The target is the bacterial small ribosomal subunit protein bS20.

Target sequence: MAKRIKSGIKRVEIAERNRLRNVAVKSEMKTRIKRVRDAKVEPEAVSKLLSVAMSTIDKAARKGIIHRNTAARRKSRLAKAVAKNA

Starting nanobody, numbered sequentially along the chain: EVQLVESGGGLVQAGGSLRLSCAASGSIGSIFLEGWYRQAPGKQRVVVASIADEDSTGYSNSVKGRFTISRDNAKNTVYLQMNSLKPEDTAVYYCWLLLENMKFYWGQGTQVTVSS

Every structure and every effect on binding described here is a computed prediction rather than a measurement.

The first step, Leu33Arg + Phe104Arg in the nanobody, is predicted to be damaging. In the starting design, Leu33 in CDR1 rests against the target's Val82 and Ala83, while Phe104 in CDR3 lies on its Pro43 and Glu44. With both arginines, the binder can no longer be placed with confidence, plausibly because long, charged side chains are poor substitutes for hydrophobic packing. The starting design remains the baseline.

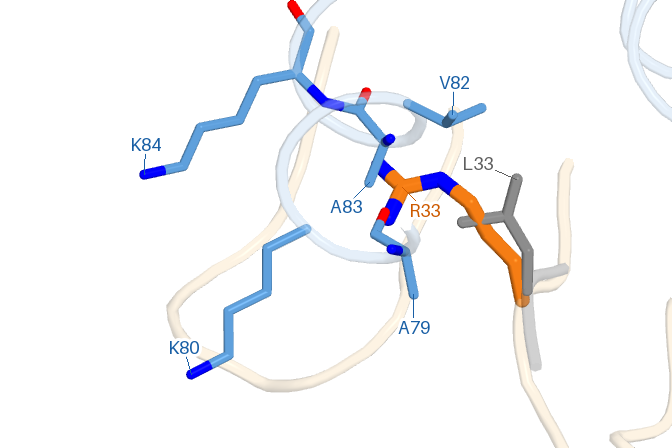
Leu33Arg overlaid on the starting pose, with the old side chain in gray, the new one in orange and target residues including Val82 and Ala83 in blue. Here and below, any dashes link polar atoms that lie close in one sampled model; a bond that most other predictions lack is treated as absent in the text.

Phe32Leu + Met102Ser is predicted to stabilize the complex and becomes the baseline. In CDR1, Phe32 spans the target's Leu50, Met54, Leu78 and Ala79, whereas leucine meets Met54 and Lys75. In CDR3, serine gives up methionine's packing against target Leu50 and Ser51, keeps Met54 and adds a hydrogen bond to Asp58. That polar contact may help, but the swaps arrive together and other contacts shift too, so neither earns the credit alone.

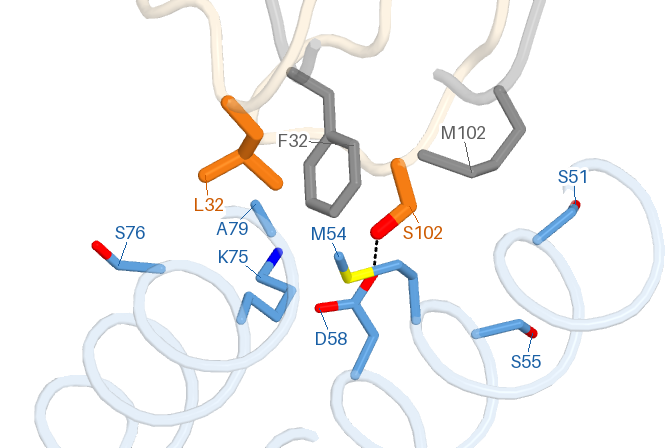
Phe32Leu + Met102Ser beside target Met54, Asp58 and Lys75.

Next, Gly58Asp + Leu98Ile is predicted to be severely damaging. Gly58 in CDR2 forms a backbone-to-backbone hydrogen bond with target Ala83, and Leu98 in CDR3 sits against target Leu50 and Met54. The variant has no reliable bound arrangement. Aspartate may crowd the close backbone approach, or isoleucine's earlier branch may fit the hydrophobic patch poorly.

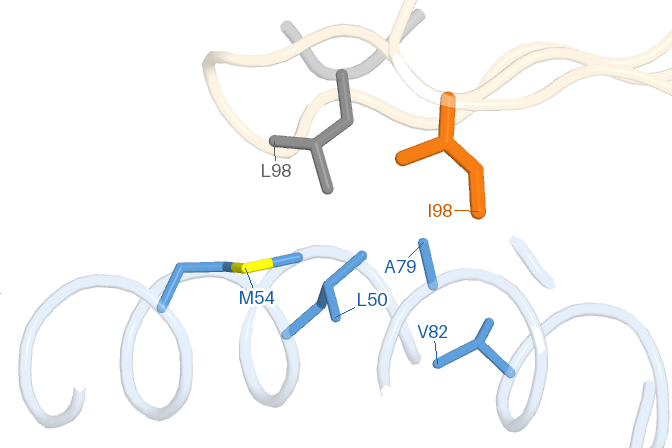
Leu98Ile with target Leu50, Met54, Ala79 and Val82.

Ser56Glu + Ser102Tyr is predicted to destabilize the complex greatly. Ser56 in CDR2 touches the target's Lys80 and Lys84, so glutamate looks like a natural electrostatic partner. Ser102, however, lies against target Met54 and bonds to Asp58, where a tyrosine ring might not fit. With no trustworthy structure for the variant, that explanation remains a guess.

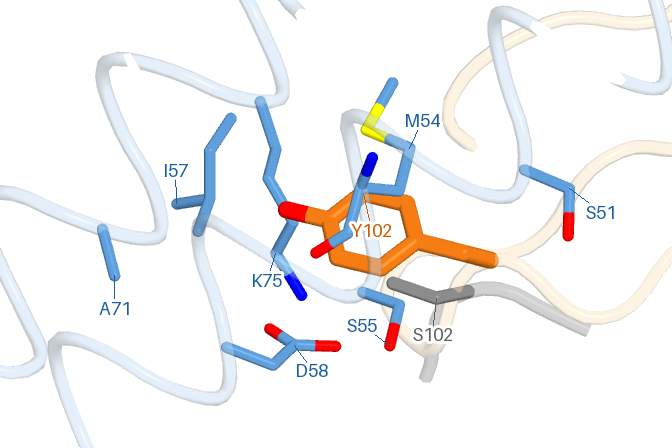
Ser102Tyr overlaid on the baseline pose, near target Met54, Asp58 and Lys75.

Leu33Ile + Asn101Ser is predicted to be tolerated, with no real change, so the baseline stays. Isoleucine covers the same target residues as leucine: Ala79, Val82 and Ala83. In CDR3, Asn101 only grazes target Asp58, and serine finds no lasting partner. Nearby, the binder gains contacts with target Ser51 and loses one with Ser47. A conservative swap paired with a peripheral one seems to leave the interface much as it was.

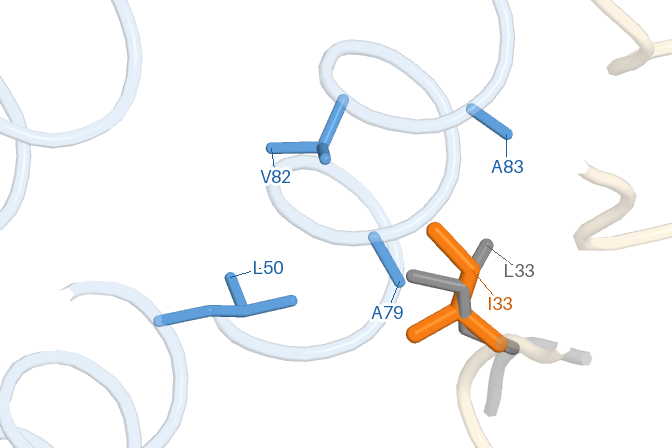
Leu33Ile among target Leu50, Ala79, Val82 and Ala83.

The pair Leu32Ala + Leu98Tyr is predicted to be damaging. Both leucines touch the target's Met54, with Leu32 also reaching its Lys75 and Leu98 its Leu50. Once they are replaced, the binder's position becomes uncertain. Alanine may leave a gap on one side of Met54, while tyrosine may bring too much bulk to the other.

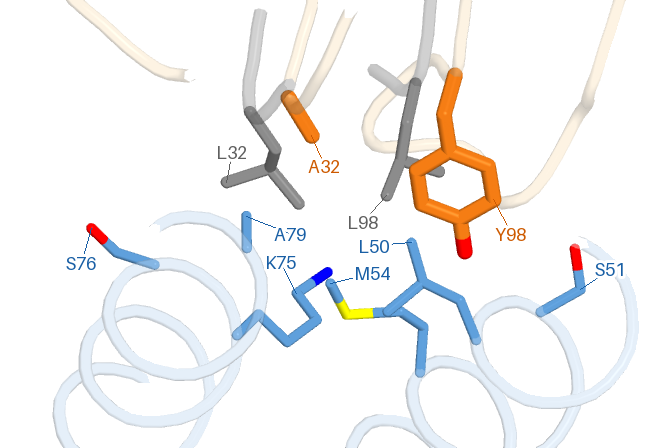
Leu32Ala + Leu98Tyr around target Leu50, Met54 and Lys75.

In CDR2, Ser50Leu + Ser56Trp is predicted to be neutral and is not kept. Leucine cannot make Ser50's hydrogen bond to the backbone of target Ala83, but it extends the packing to Val82 and Ala86. Tryptophan lies against target Lys80 and Lys84, as serine does. Meanwhile, the binder's framework residue Arg45 loses its salt bridge to target Glu44. There appears to be room for larger side chains here, with gains and losses roughly cancelling.

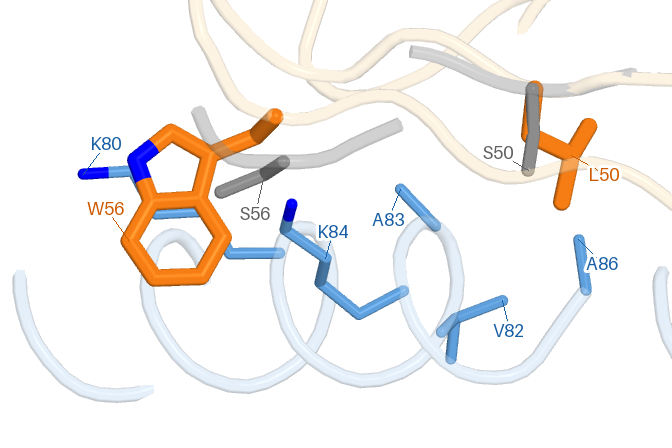
Ser50Leu + Ser56Trp alongside target Lys80, Val82, Ala83, Lys84 and Ala86.

Gly58Ala + Glu100Gln is predicted to be strongly destabilizing. Both original residues take part in hydrogen bonds involving backbone, Gly58 with target Ala83 and Glu100 in CDR3 with target Lys75. No convincing complex emerges for the variant. Even a methyl group may be too much at position 58, though this step cannot separate that from the loss of a negative charge near a lysine.

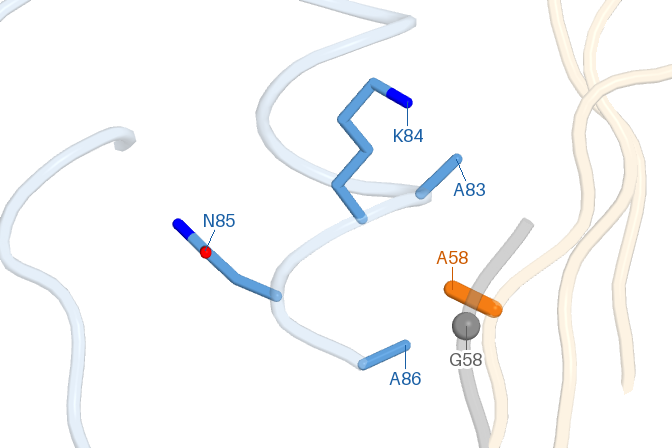
Gly58Ala next to target Ala83, Lys84, Asn85 and Ala86.

With Thr57Trp + Gly58Val, the predicted effect is damaging. Thr57 in CDR2 only brushes the target's Ala83 and Lys84, while its neighbor Gly58 supplies the backbone bond. The variant's binding mode is unresolved. Aspartate, alanine and valine at position 58 have now all featured in setbacks, which suggests that glycine's small size or flexibility matters, although each came with a second swap.

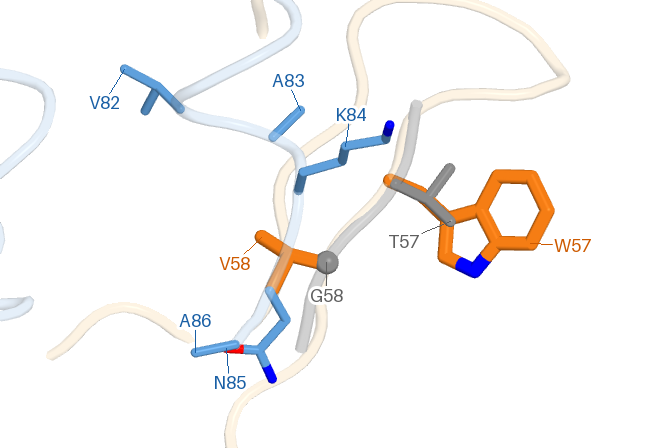
Thr57Trp + Gly58Val beside the target stretch from Val82 to Ala86.

Ala52Ser + Asp53Gly is predicted to destabilize the complex sharply. These CDR2 residues share the target's Lys80: Ala52 rests against it, and Asp53 forms a salt bridge with it. Serine makes a nonpolar contact more polar, while glycine removes the charge and may loosen the loop. Either could explain why the variant lacks a dependable fit.

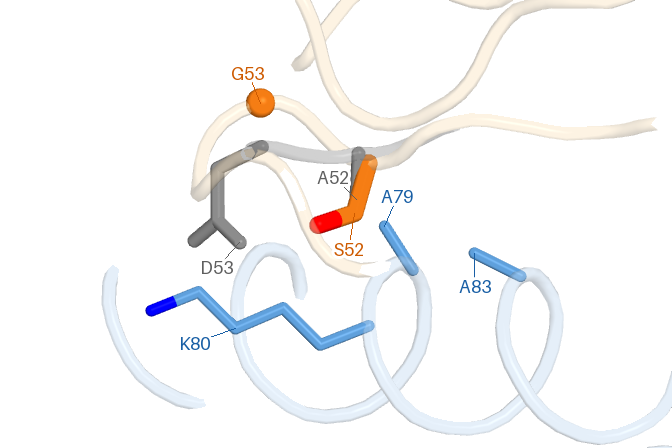
Ala52Ser + Asp53Gly overlaid on the baseline pose, with target Ala79, Lys80 and Ala83.

Ser50Leu + Phe104Trp is predicted to be tolerated without benefit, leaving the baseline unchanged. Leu50 of the binder again trades a hydrogen bond for packing against target Val82, Ala83 and Ala86. Phe104, which in this baseline lies on target Ser47, Leu50 and Ser51, gives way to a tryptophan that covers the first two and hydrogen bonds to the third. Losses elsewhere, including the bridge from binder Arg45 to target Glu44, may offset these gains.

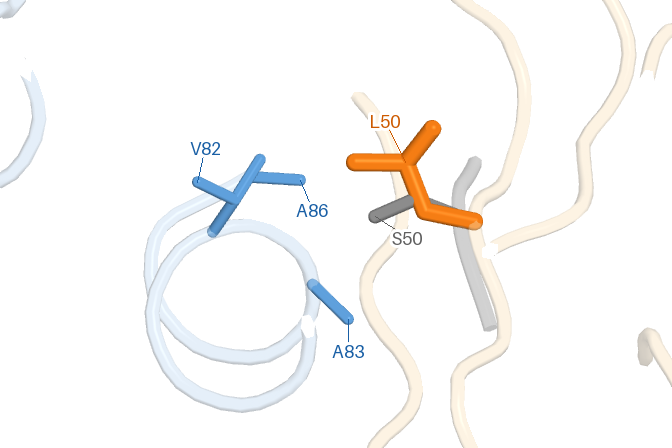
Ser50Leu facing target Val82, Ala83 and Ala86.

Tyr59Thr + Glu100Gln is predicted to be advantageous, and both swaps join the baseline. Position 59 in CDR2 skims target Ala86 before and after, and position 100 keeps its backbone hydrogen bond to target Lys75. The only new contact is between binder Leu32 and target Ser76, so the contacts do not really explain the gain. The result does make Gly58Ala the likelier culprit in its earlier pairing with Glu100Gln.

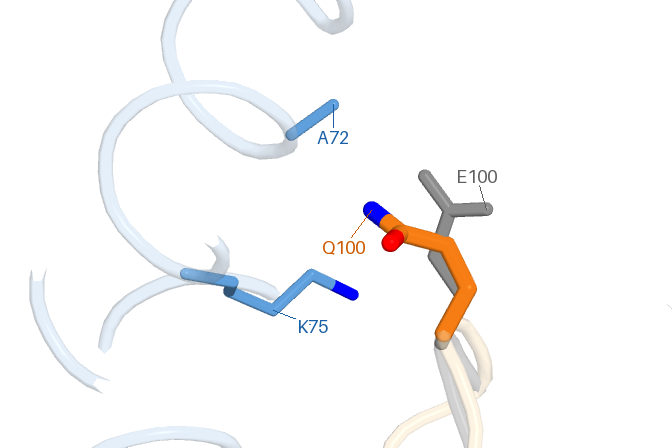
Glu100Gln near target Ala72 and Lys75.

In CDR1, Leu32Phe + Leu33Ala is predicted to stabilize the complex greatly and is carried forward. Leu32 touches the target's Met54, Lys75 and Ser76, whereas the restored phenylalanine reaches a wholly hydrophobic set: Leu50, Met54, Leu78, Ala79 and Val82. Ala33 gives up leucine's contacts with target Ala79, Val82 and Ala83. The smaller neighbor may let the ring settle more fully, though neither swap is tested alone.

The framework also engages more closely. Binder Tyr37 gains hydrogen bonds to target Glu42 and the backbone of Glu44, and binder Arg45 regains a salt bridge to Glu42. In exchange, the binder loses the hydrogen bonds made by Ser50 and Gln100, along with Ser56's contact with target Lys84.

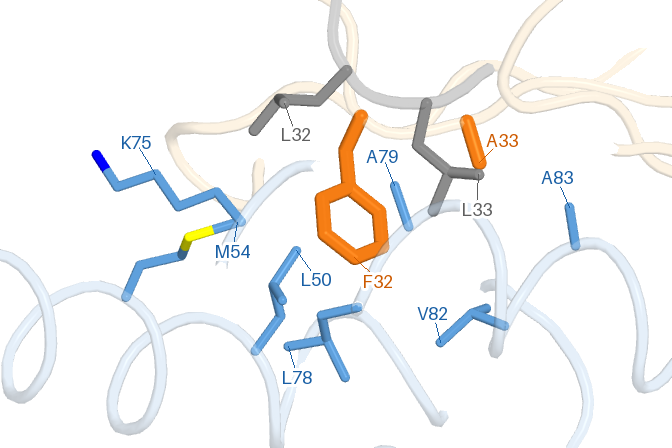
Leu32Phe + Leu33Ala amid target Leu50, Met54, Leu78, Ala79 and Val82.

Against this baseline, Ala52Val + Leu99Phe is predicted to be highly damaging. Ala52 fits against target Ala79 and Lys80, while Leu99 in CDR3 has only a glancing contact with target Leu50. The variant cannot be positioned reliably. Valine may be too wide for the space beside the helix, consistent with the earlier setback involving serine there, but the new phenylalanine could also disturb CDR3.

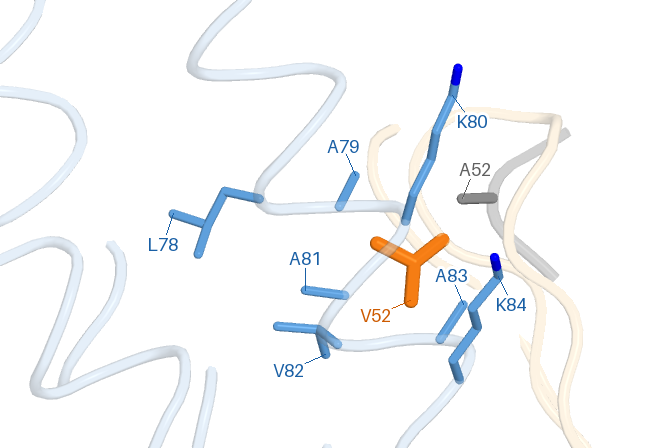
Ala52Val overlaid on the baseline pose, along the target helix from Leu78 to Lys84.

Asp53Gly + Ser102Gly is predicted to destabilize the complex. Gly53 loses the salt bridge to target Lys80 and makes no steady contact in its place. Ser102, which by now touches target Ser51 and hydrogen bonds to its backbone, becomes a glycine that hardly meets the surface. The framework also sheds contacts with target Glu42 and Glu44. Removing two polar anchors probably outweighs the gains elsewhere, such as the recovered hydrogen bond from binder Ser50.

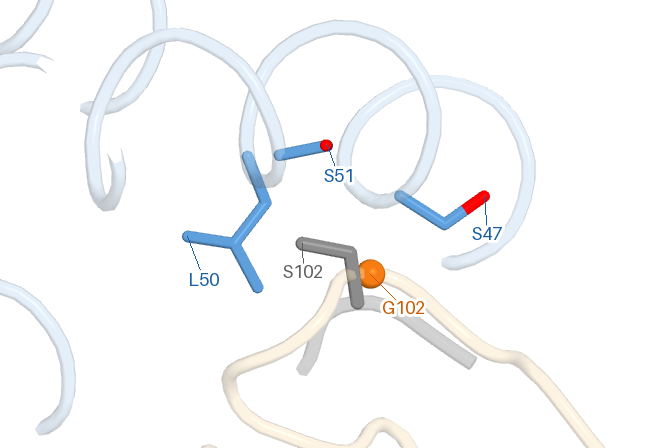
Ser102Gly with target Ser47, Leu50 and Ser51.

For Leu98Ala + Ser102Asn, the prediction is severe damage. Leu98 now sits against target Ser47 and Leu50, and alanine is probably too short to do the same. Asparagine can hydrogen bond, but its extra length may not suit serine's place by the backbone of target Ser51. The variant gives no clear bound structure against which to check either idea.

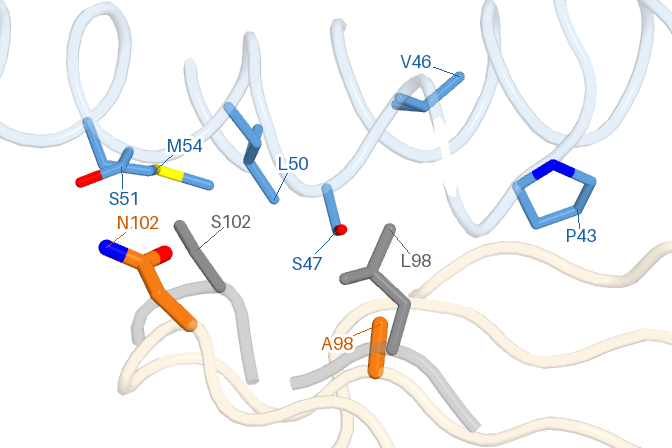
Leu98Ala + Ser102Asn overlaid on the baseline pose, near target Ser47, Leu50 and Ser51.

Ser56Thr + Leu98Phe is predicted to be strongly destabilizing. Ser56 touches target Lys80 and Leu98 touches target Ser47 and Leu50, but where their replacements would sit is uncertain. Position 56 accepted tryptophan in an earlier baseline, whereas every replacement of Leu98 has accompanied a setback. The rigid ring is therefore the likelier problem, though threonine's branching could contribute.

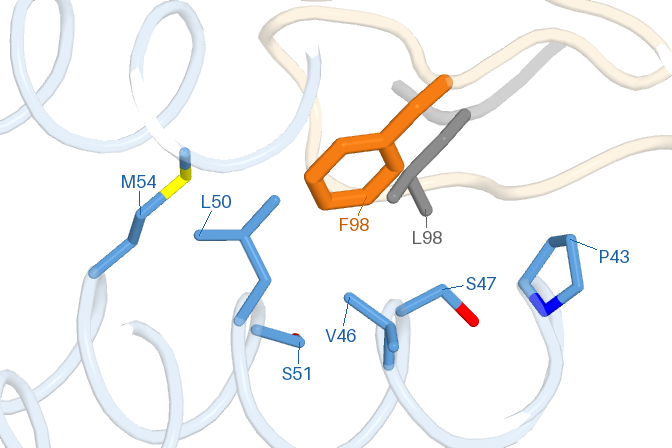
Leu98Phe beside target Val46, Ser47, Leu50 and Ser51.

The best design overall is the baseline reached with Leu32Phe + Leu33Ala, which is predicted to form a far more favorable complex than the start and has a confidently modelled interface. Since position 32 is back to phenylalanine, its net swaps are Leu33Ala + Tyr59Thr + Glu100Gln + Met102Ser.

Final sequence: EVQLVESGGGLVQAGGSLRLSCAASGSIGSIFAEGWYRQAPGKQRVVVASIADEDSTGTSNSVKGRFTISRDNAKNTVYLQMNSLKPEDTAVYYCWLLLQNSKFYWGQGTQVTVSS

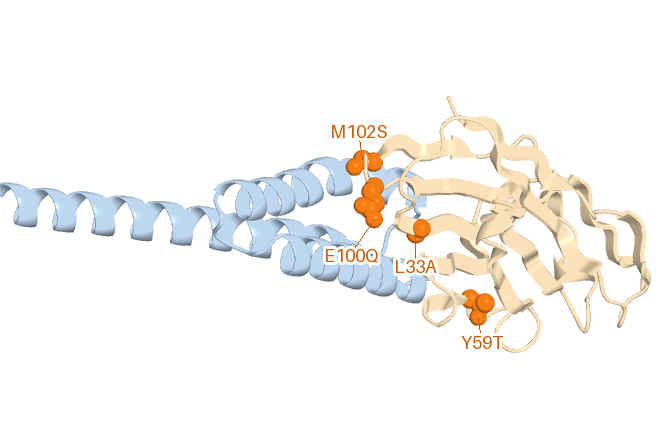
The whole final complex, with the target in pale blue, the binder in pale orange and the side chains that differ from the start as orange spheres.

On bS20, the predictions favor well-fitted hydrophobic side chains over the helical patch formed by Leu50, Met54, Leu78, Ala79 and Val82. The binder covers it best with phenylalanine at 32 beside a small alanine at 33, and with leucine at 98. An aromatic residue at 104 and Trp96 extend the packing toward target Pro43.

Around that patch, they favor matched polar partners. The binder's Tyr37 and Arg45 engage target Glu42 and Glu44, its Asp53 pairs with target Lys80, and a compact serine at 102 supplies a hydrogen bond. Alanine at 52 and glycine at 58 look worth keeping, although Gly58's backbone bond is not among the final contacts. Thr59 and Gln100 are favored as a pair, for unclear reasons.

Extra bulk from leucine at 50 or tryptophan at 56 or 104 is predicted to be tolerated but brings no gain. The predictions argue against arginines at 33 and 104, larger side chains at 52 or 58, reshaping Leu98, and stripping Asp53 and Ser102 down to glycine. Because every step changes two residues, these preferences are inferences, firmest at positions 58 and 98, where several different replacements point the same way.